A Nanobody on the Pcc1-like Subunit of the KEOPS Complex

Our target is the KEOPS complex Pcc1-like subunit from Thermoplasmata, possibly one domain of it. The binder is a nanobody, numbered sequentially along its chain. Every structure and outcome here comes from a structure prediction model; none has been checked by experiment.

Target sequence: MQAIFNLKFKSKEQAEIILKALSPEINKYIPKTKIEITQKEEDIILSITSSQISSLRAACNSYLRWIYTAISVSEIQQ
Starting design: QVQLVESGGGLVQAGGSLRLSCAASRRSSGLKAMAWFRQAPGKEREFVAKIYLKRDIRTYGDSVKGRFTISRDNAEYLVYLQMDSLKPEDTAVYYCAAIRRNYLGTSERYFDYWGQGTQVTVSS

How does the starting design sit? In the model, its CDR2 and the framework just after it run along the target's strand from T33 to K40. Binder residues R58 and Y60 pair backbone to backbone with the target's I37, while binder D62 forms a salt bridge with the target's K40. CDR3 covers the neighboring helix, where binder L104 packs against the target's L19, L22, S23 and I26. Binder R55 reaches the end of that helix, bonding to the backbone of I26. This is the first working design.

1. Is predicted binding to the target diminished in the L104A, G105N mutant? Prediction: Yes, diminished, and by a large margin; the working design stays. L104 fills a greasy patch formed by the target's L19, L22 and I26, while G105 only grazes L19. With both substitutions the model settles on no reliable pose. A likely reason is that alanine is too small to fill the patch, though the two changes are not separated.

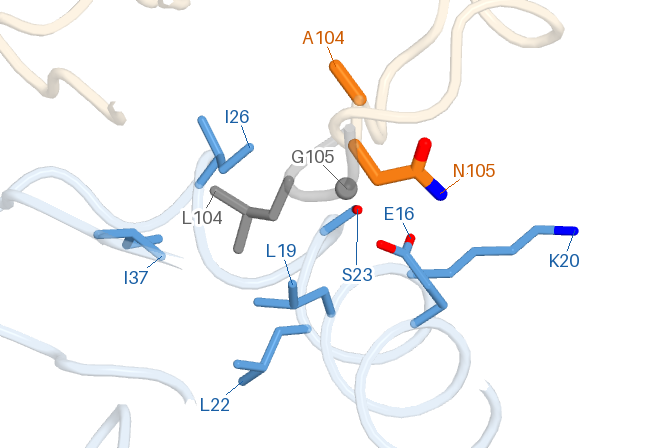
Close-up of L104A and G105N laid onto the earlier pose, with old side chains gray, new ones orange and the target's E16, L19, K20, L22, S23, I26 and I37 blue. The close-ups each come from a single predicted structure, whose polar contacts are dashed; a bond that most other predictions lack is treated as absent in the text.

2. I would appreciate it if you could let me know whether T59I, Y103D and G105L together tend to improve or spoil binding to the target. Prediction: They tend to improve it, so all three join the working design. I59 still packs on the target's I37, and D103 still packs on K20. L105 now packs on the target's E16, L19 and K20, where glycine merely grazed L19. Leucine's added side chain plausibly helps, but the trio shares the credit.

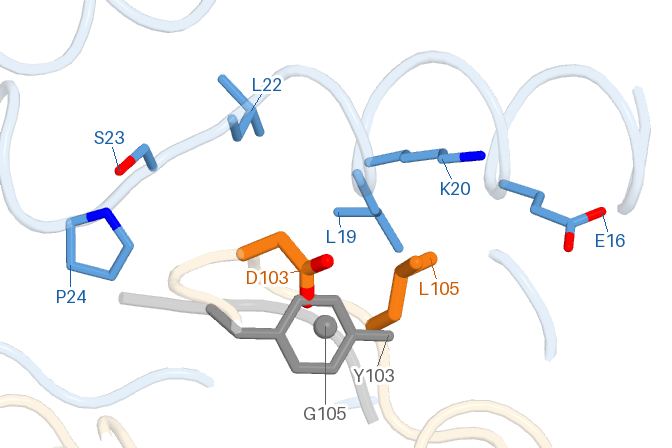
Close-up of Y103D and G105L beside the target's E16, L19, K20, L22, S23 and P24.

3. Is the pair I57L, I59M tolerated without loss of affinity? Prediction: Yes, tolerated, with affinity about unchanged; neither substitution is carried forward. L57 keeps the target's P24 and I35 and adds I37, and M59 stays on I37. Binder R55 loses a bond to the backbone of N27. The likely reason for the even result is that one greasy side chain replaces another of similar size.

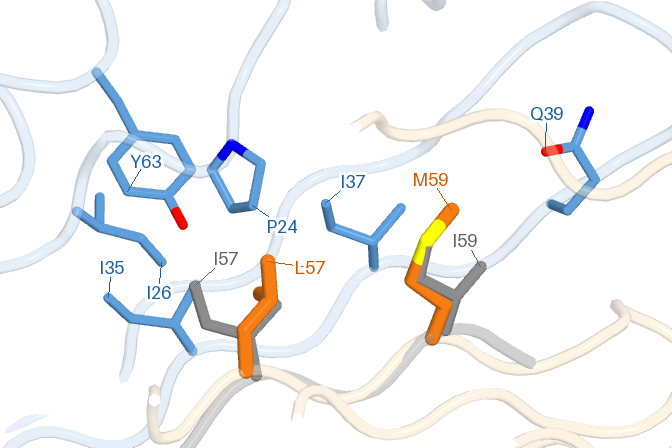
Close-up of I57L and I59M beside the target's P24, I26, I35, I37, Q39 and Y63.

4. Is predicted binding diminished in the L104F, T106L, Y110D mutant? Prediction: Yes, greatly diminished, and the working design is kept. F104 still finds greasy neighbors, including the target's L19, L22 and I26. However, L106 gives up the hydrogen bond T106 makes to the target's Q39, and D110 loses the bond Y110 makes to E16. Aspartate and E16 are both negative, so repulsion may contribute, but the three changes cannot be told apart.

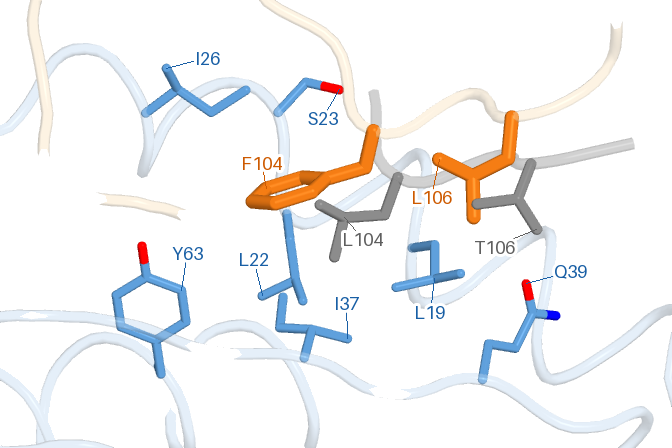
Close-up of L104F and T106L beside the target's L19, L22, S23, I26, I37, Q39 and Y63.

5. Could you let me know whether Y52L with N102S tends to improve or spoil binding? Prediction: It tends to improve it, and both substitutions are carried forward. N102 packs on the target's P24 and E25 and bonds through its backbone to S23. S102 instead bonds to N27 through both backbone and side chain, and this polar match may help. L52 gives up Y52's packing on P24 and only grazes N27, so the contacts do not show what it contributes.

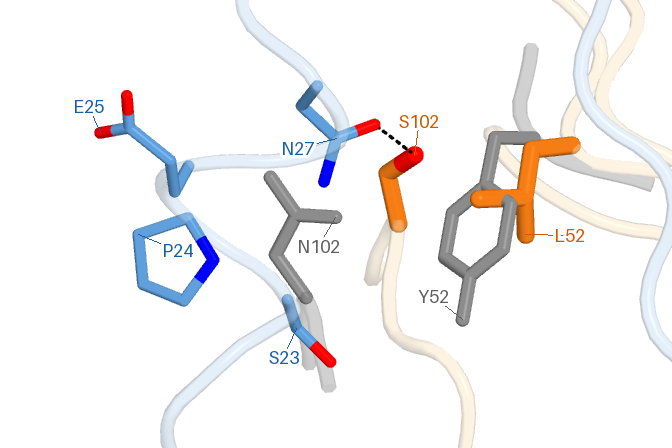
Close-up of Y52L and N102S beside the target's S23, P24, E25 and N27.

6. Is the pair I57F, Y110D tolerated without loss of affinity? Prediction: No, affinity is lost, and heavily; the working design stands. Before the change, I57 packs on the target's I26 and I35, while Y110 bonds to E16. Afterward the model offers no dependable pose, so there are no new contacts to read. Phenylalanine may be too bulky for isoleucine's place, but Y110D could equally be responsible.

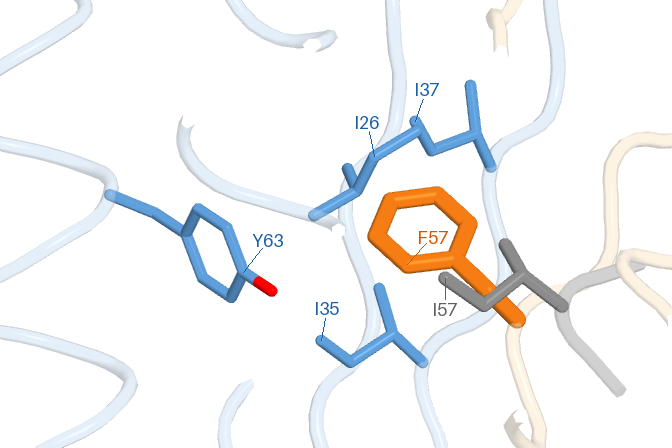
Close-up of I57F beside the target's I26, I35, I37 and Y63.

7. Is predicted binding diminished in the I57L, I59P mutant? Prediction: Yes, severely diminished, and neither substitution is kept. I57 sits on the target's I26 and I35, and I59 on I37; in the mutant no pose can be trusted. L57 was harmless beside M59 in an earlier background, so suspicion falls on P59. Proline is rigid, and here it stands between two residues, R58 and Y60, whose backbones pair with the target strand.

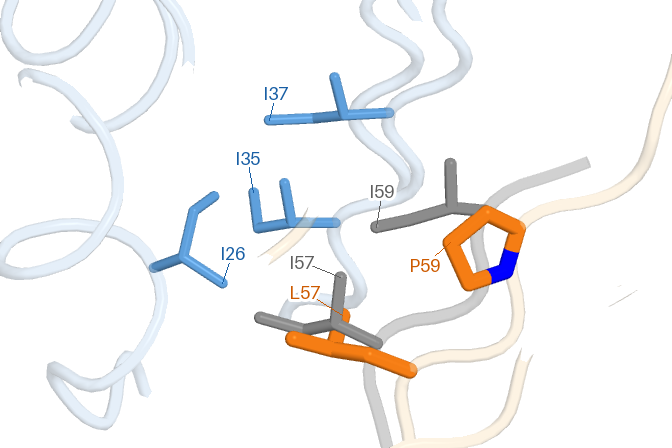
Close-up of I57L and I59P beside the target's I26, I35 and I37.

8. Do L31I and S107R together tend to improve or spoil binding? Prediction: They tend to improve it, and both enter the working design. Residue 31 has no steady contact with the target before or after. At 107, serine's hydrogen bond to the target's E16 gives way to arginine's packing and salt bridge with the same residue. The opposite charges are the likelier source of the gain, though L31I is not tested alone.

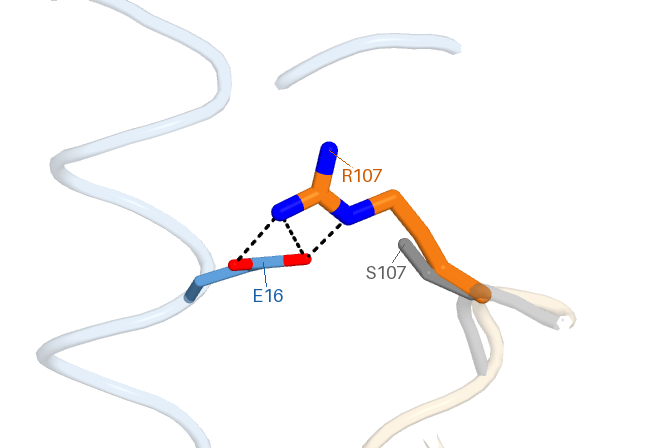
Close-up of S107R beside the target's E16.

9. Is the pair R55D, L104I tolerated without loss of affinity? Prediction: No, affinity is lost by a wide margin, and the working design remains. R55 bonds to the backbone of the target's I26 and K28 and packs on N27, K28 and Y29; D55 holds nothing steadily. The whole pose shifts, leaving I104 against the target's I30, A58, A59, S62 and Y63. Aspartate is shorter than arginine and oppositely charged, which may be why it cannot stand in.

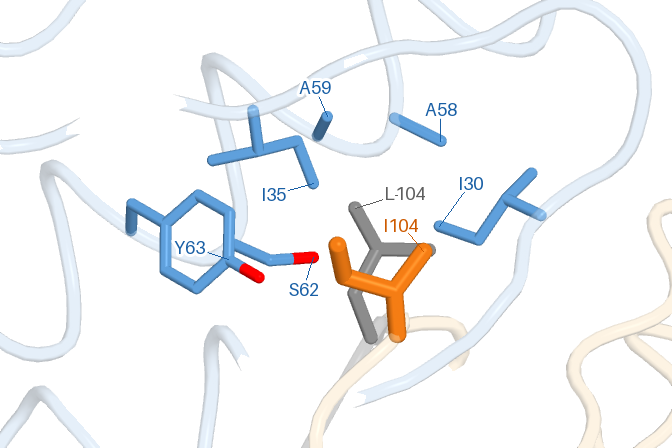
Close-up of L104I, the old binder laid onto the new pose, beside the target's I30, I35, A58, A59, S62 and Y63.

10. Is predicted binding diminished in the R58K, L105N mutant? Prediction: Yes, plainly diminished, so neither substitution is adopted. K58 keeps the backbone pairing with the target's I37. L105 packs on the target's K20, whereas N105 only brushes E16, L19 and K20. Asparagine is polar and offers less greasy surface, a plausible reason for the loss.

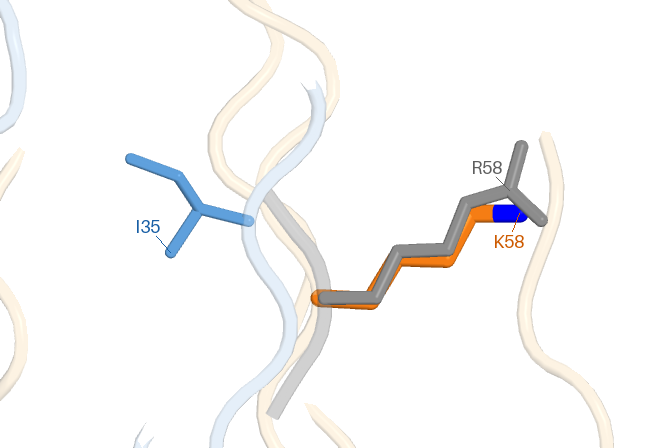
Close-up of R58K beside the target's I35.

11. Please tell me: does R55Q with L104I tend to improve or spoil binding? Prediction: It tends to spoil it, badly, and the working design is unchanged. Q55 still bonds to the target's N27 but loses K28 and Y29. I104 keeps L19, I26, I37 and the backbone bond to S23, yet drops its packing on L22 and S23. Glutamine is shorter than arginine and uncharged, which may explain its smaller reach.

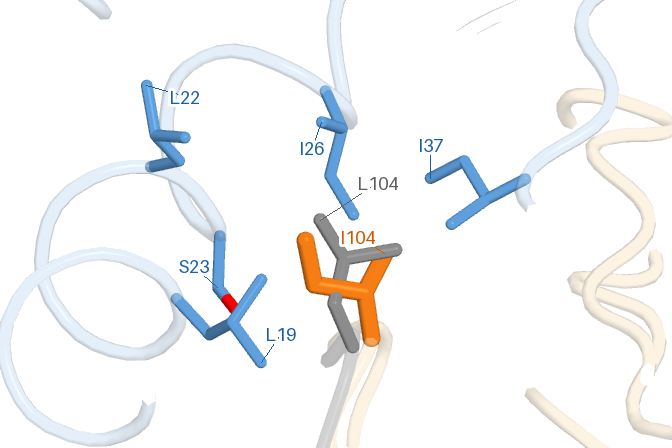
Close-up of L104I beside the target's L19, L22, S23, I26 and I37.

12. Is the trio D56N, L104V, Y110E tolerated without loss of affinity? Prediction: No, affinity falls far, and none of the three is kept. N56 loses only a faint touch on the target's I35. V104 keeps L19, I37 and the backbone bond to S23 but no longer packs on L22, S23 or I26; valine is smaller, which may be why. E110 loses Y110's contact with E16, so the blame remains shared.

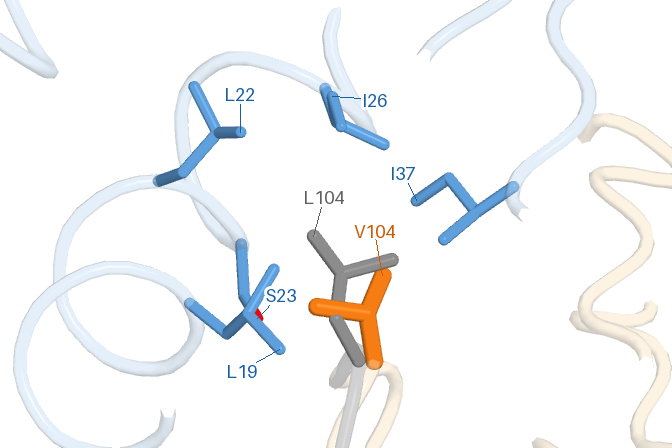
Close-up of L104V beside the target's L19, L22, S23, I26 and I37.

13. Is predicted binding diminished in the R58T, L104I, R107I mutant? Prediction: Yes, clearly diminished, and the working design holds. T58 keeps its backbone pairing with the target's I37, and I104 loses only its packing on S23. I107 merely grazes E16, where R107 makes a salt bridge. Losing that charge pair is a reasonable explanation, though not an isolated one.

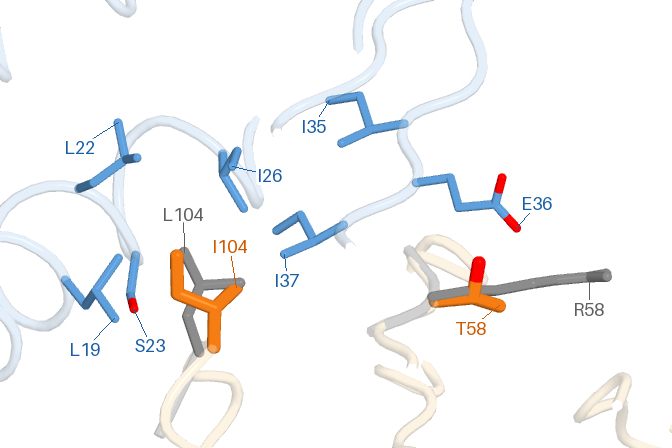
Close-up of R58T and L104I beside the target's L19, L22, S23, I26, I35, E36 and I37.

14. And R55Q with T106S: does it tend to improve or spoil binding? Prediction: It tends to spoil it, by a large margin, and neither substitution is carried forward. S106 keeps the hydrogen bond to the target's Q39. Q55, however, now packs only on P24, losing every bond R55 makes. Binder S102 also loses N27, and binder K65 loses its salt bridge with E36. Glutamine's shorter, uncharged side chain may again be the weakness.

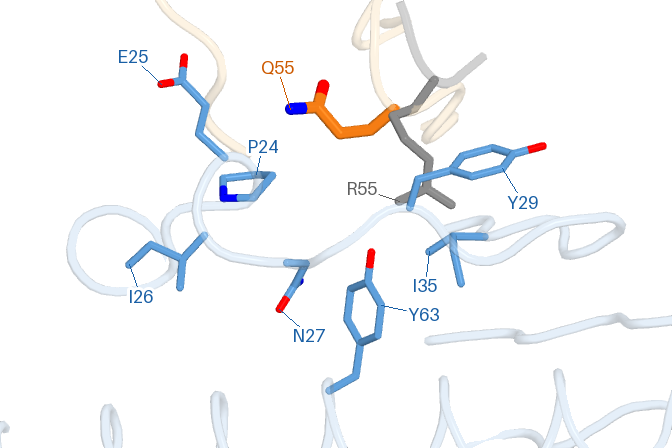
Close-up of R55Q beside the target's P24, E25, I26, N27, Y29, I35 and Y63.

15. Is the trio I57F, D103E, L105G tolerated without loss of affinity? Prediction: No, affinity is lost, and the drop is large; the working design stays. E103 gains a salt bridge with the target's K20, but that does not rescue the mutant. F57 leaves I26 for P24 and Y63, and G105 barely reaches L19 and K20. Glycine has no side chain to pack with, a likely part of the loss.

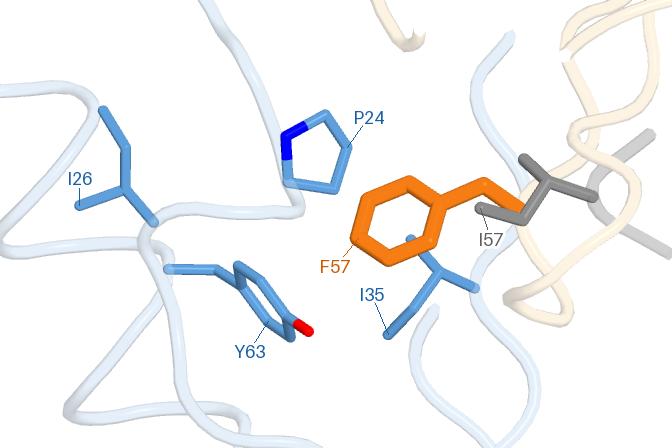
Close-up of I57F beside the target's P24, I26, I35 and Y63.

16. Is predicted binding diminished in the R55E, L104P mutant? Prediction: Yes, profoundly diminished, and the working design is retained. The model finds no reliable pose, so contacts at both sites go unread. Glutamate reverses arginine's charge, which may matter, but proline at 104 is an equally open suspect.

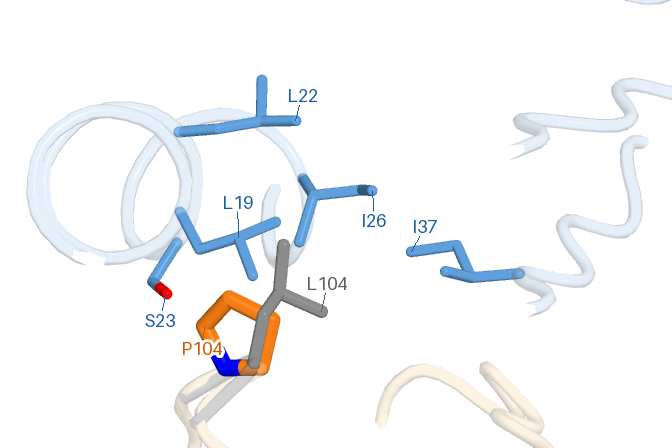
Close-up of L104P laid onto the earlier pose, beside the target's L19, L22, S23, I26 and I37.

The best design overall is therefore the one reached with L31I and S107R. It also carries Y52L, T59I, N102S, Y103D and G105L, and it is predicted to be far better than the start.

Final design: QVQLVESGGGLVQAGGSLRLSCAASRRSSGIKAMAWFRQAPGKEREFVAKILLKRDIRIYGDSVKGRFTISRDNAEYLVYLQMDSLKPEDTAVYYCAAIRRSDLLTRERYFDYWGQGTQVTVSS

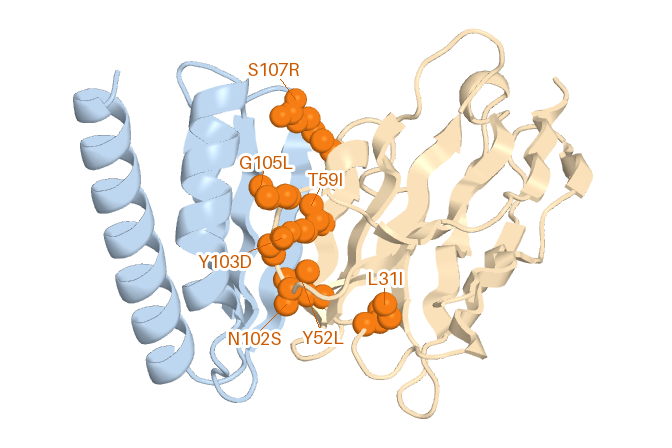
The whole final complex, target pale blue and binder pale orange, with side chains that differ from the start as orange spheres.

What, then, does this target want from a binder? The predictions favor leucine at 104, against the greasy patch of the target's L19, L22, I26 and I37. Alanine, valine, isoleucine, phenylalanine and proline all appear in losing mutants, though never alone. They favor arginine at 55, bonded to the end of the helix; aspartate, glutamate and glutamine all accompany large losses, glutamine with two different partners.

Along the strand, they favor medium-sized greasy side chains at 57 and 59. Leucine and methionine pass there as a pair, while phenylalanine at 57 and proline at 59 are best avoided. Position 58 pairs through its backbone, which lysine and threonine preserve, so its side chain's role remains unclear.

Facing the helix, position 105 favors leucine over glycine or asparagine, and 102 does well with a small polar serine. Near the target's negative E16, the predictions favor arginine at 107 and tyrosine at 110, and they speak against adding acids at 110. Since most substitutions arrive in company, treat each of these as a strong hint, not a settled rule.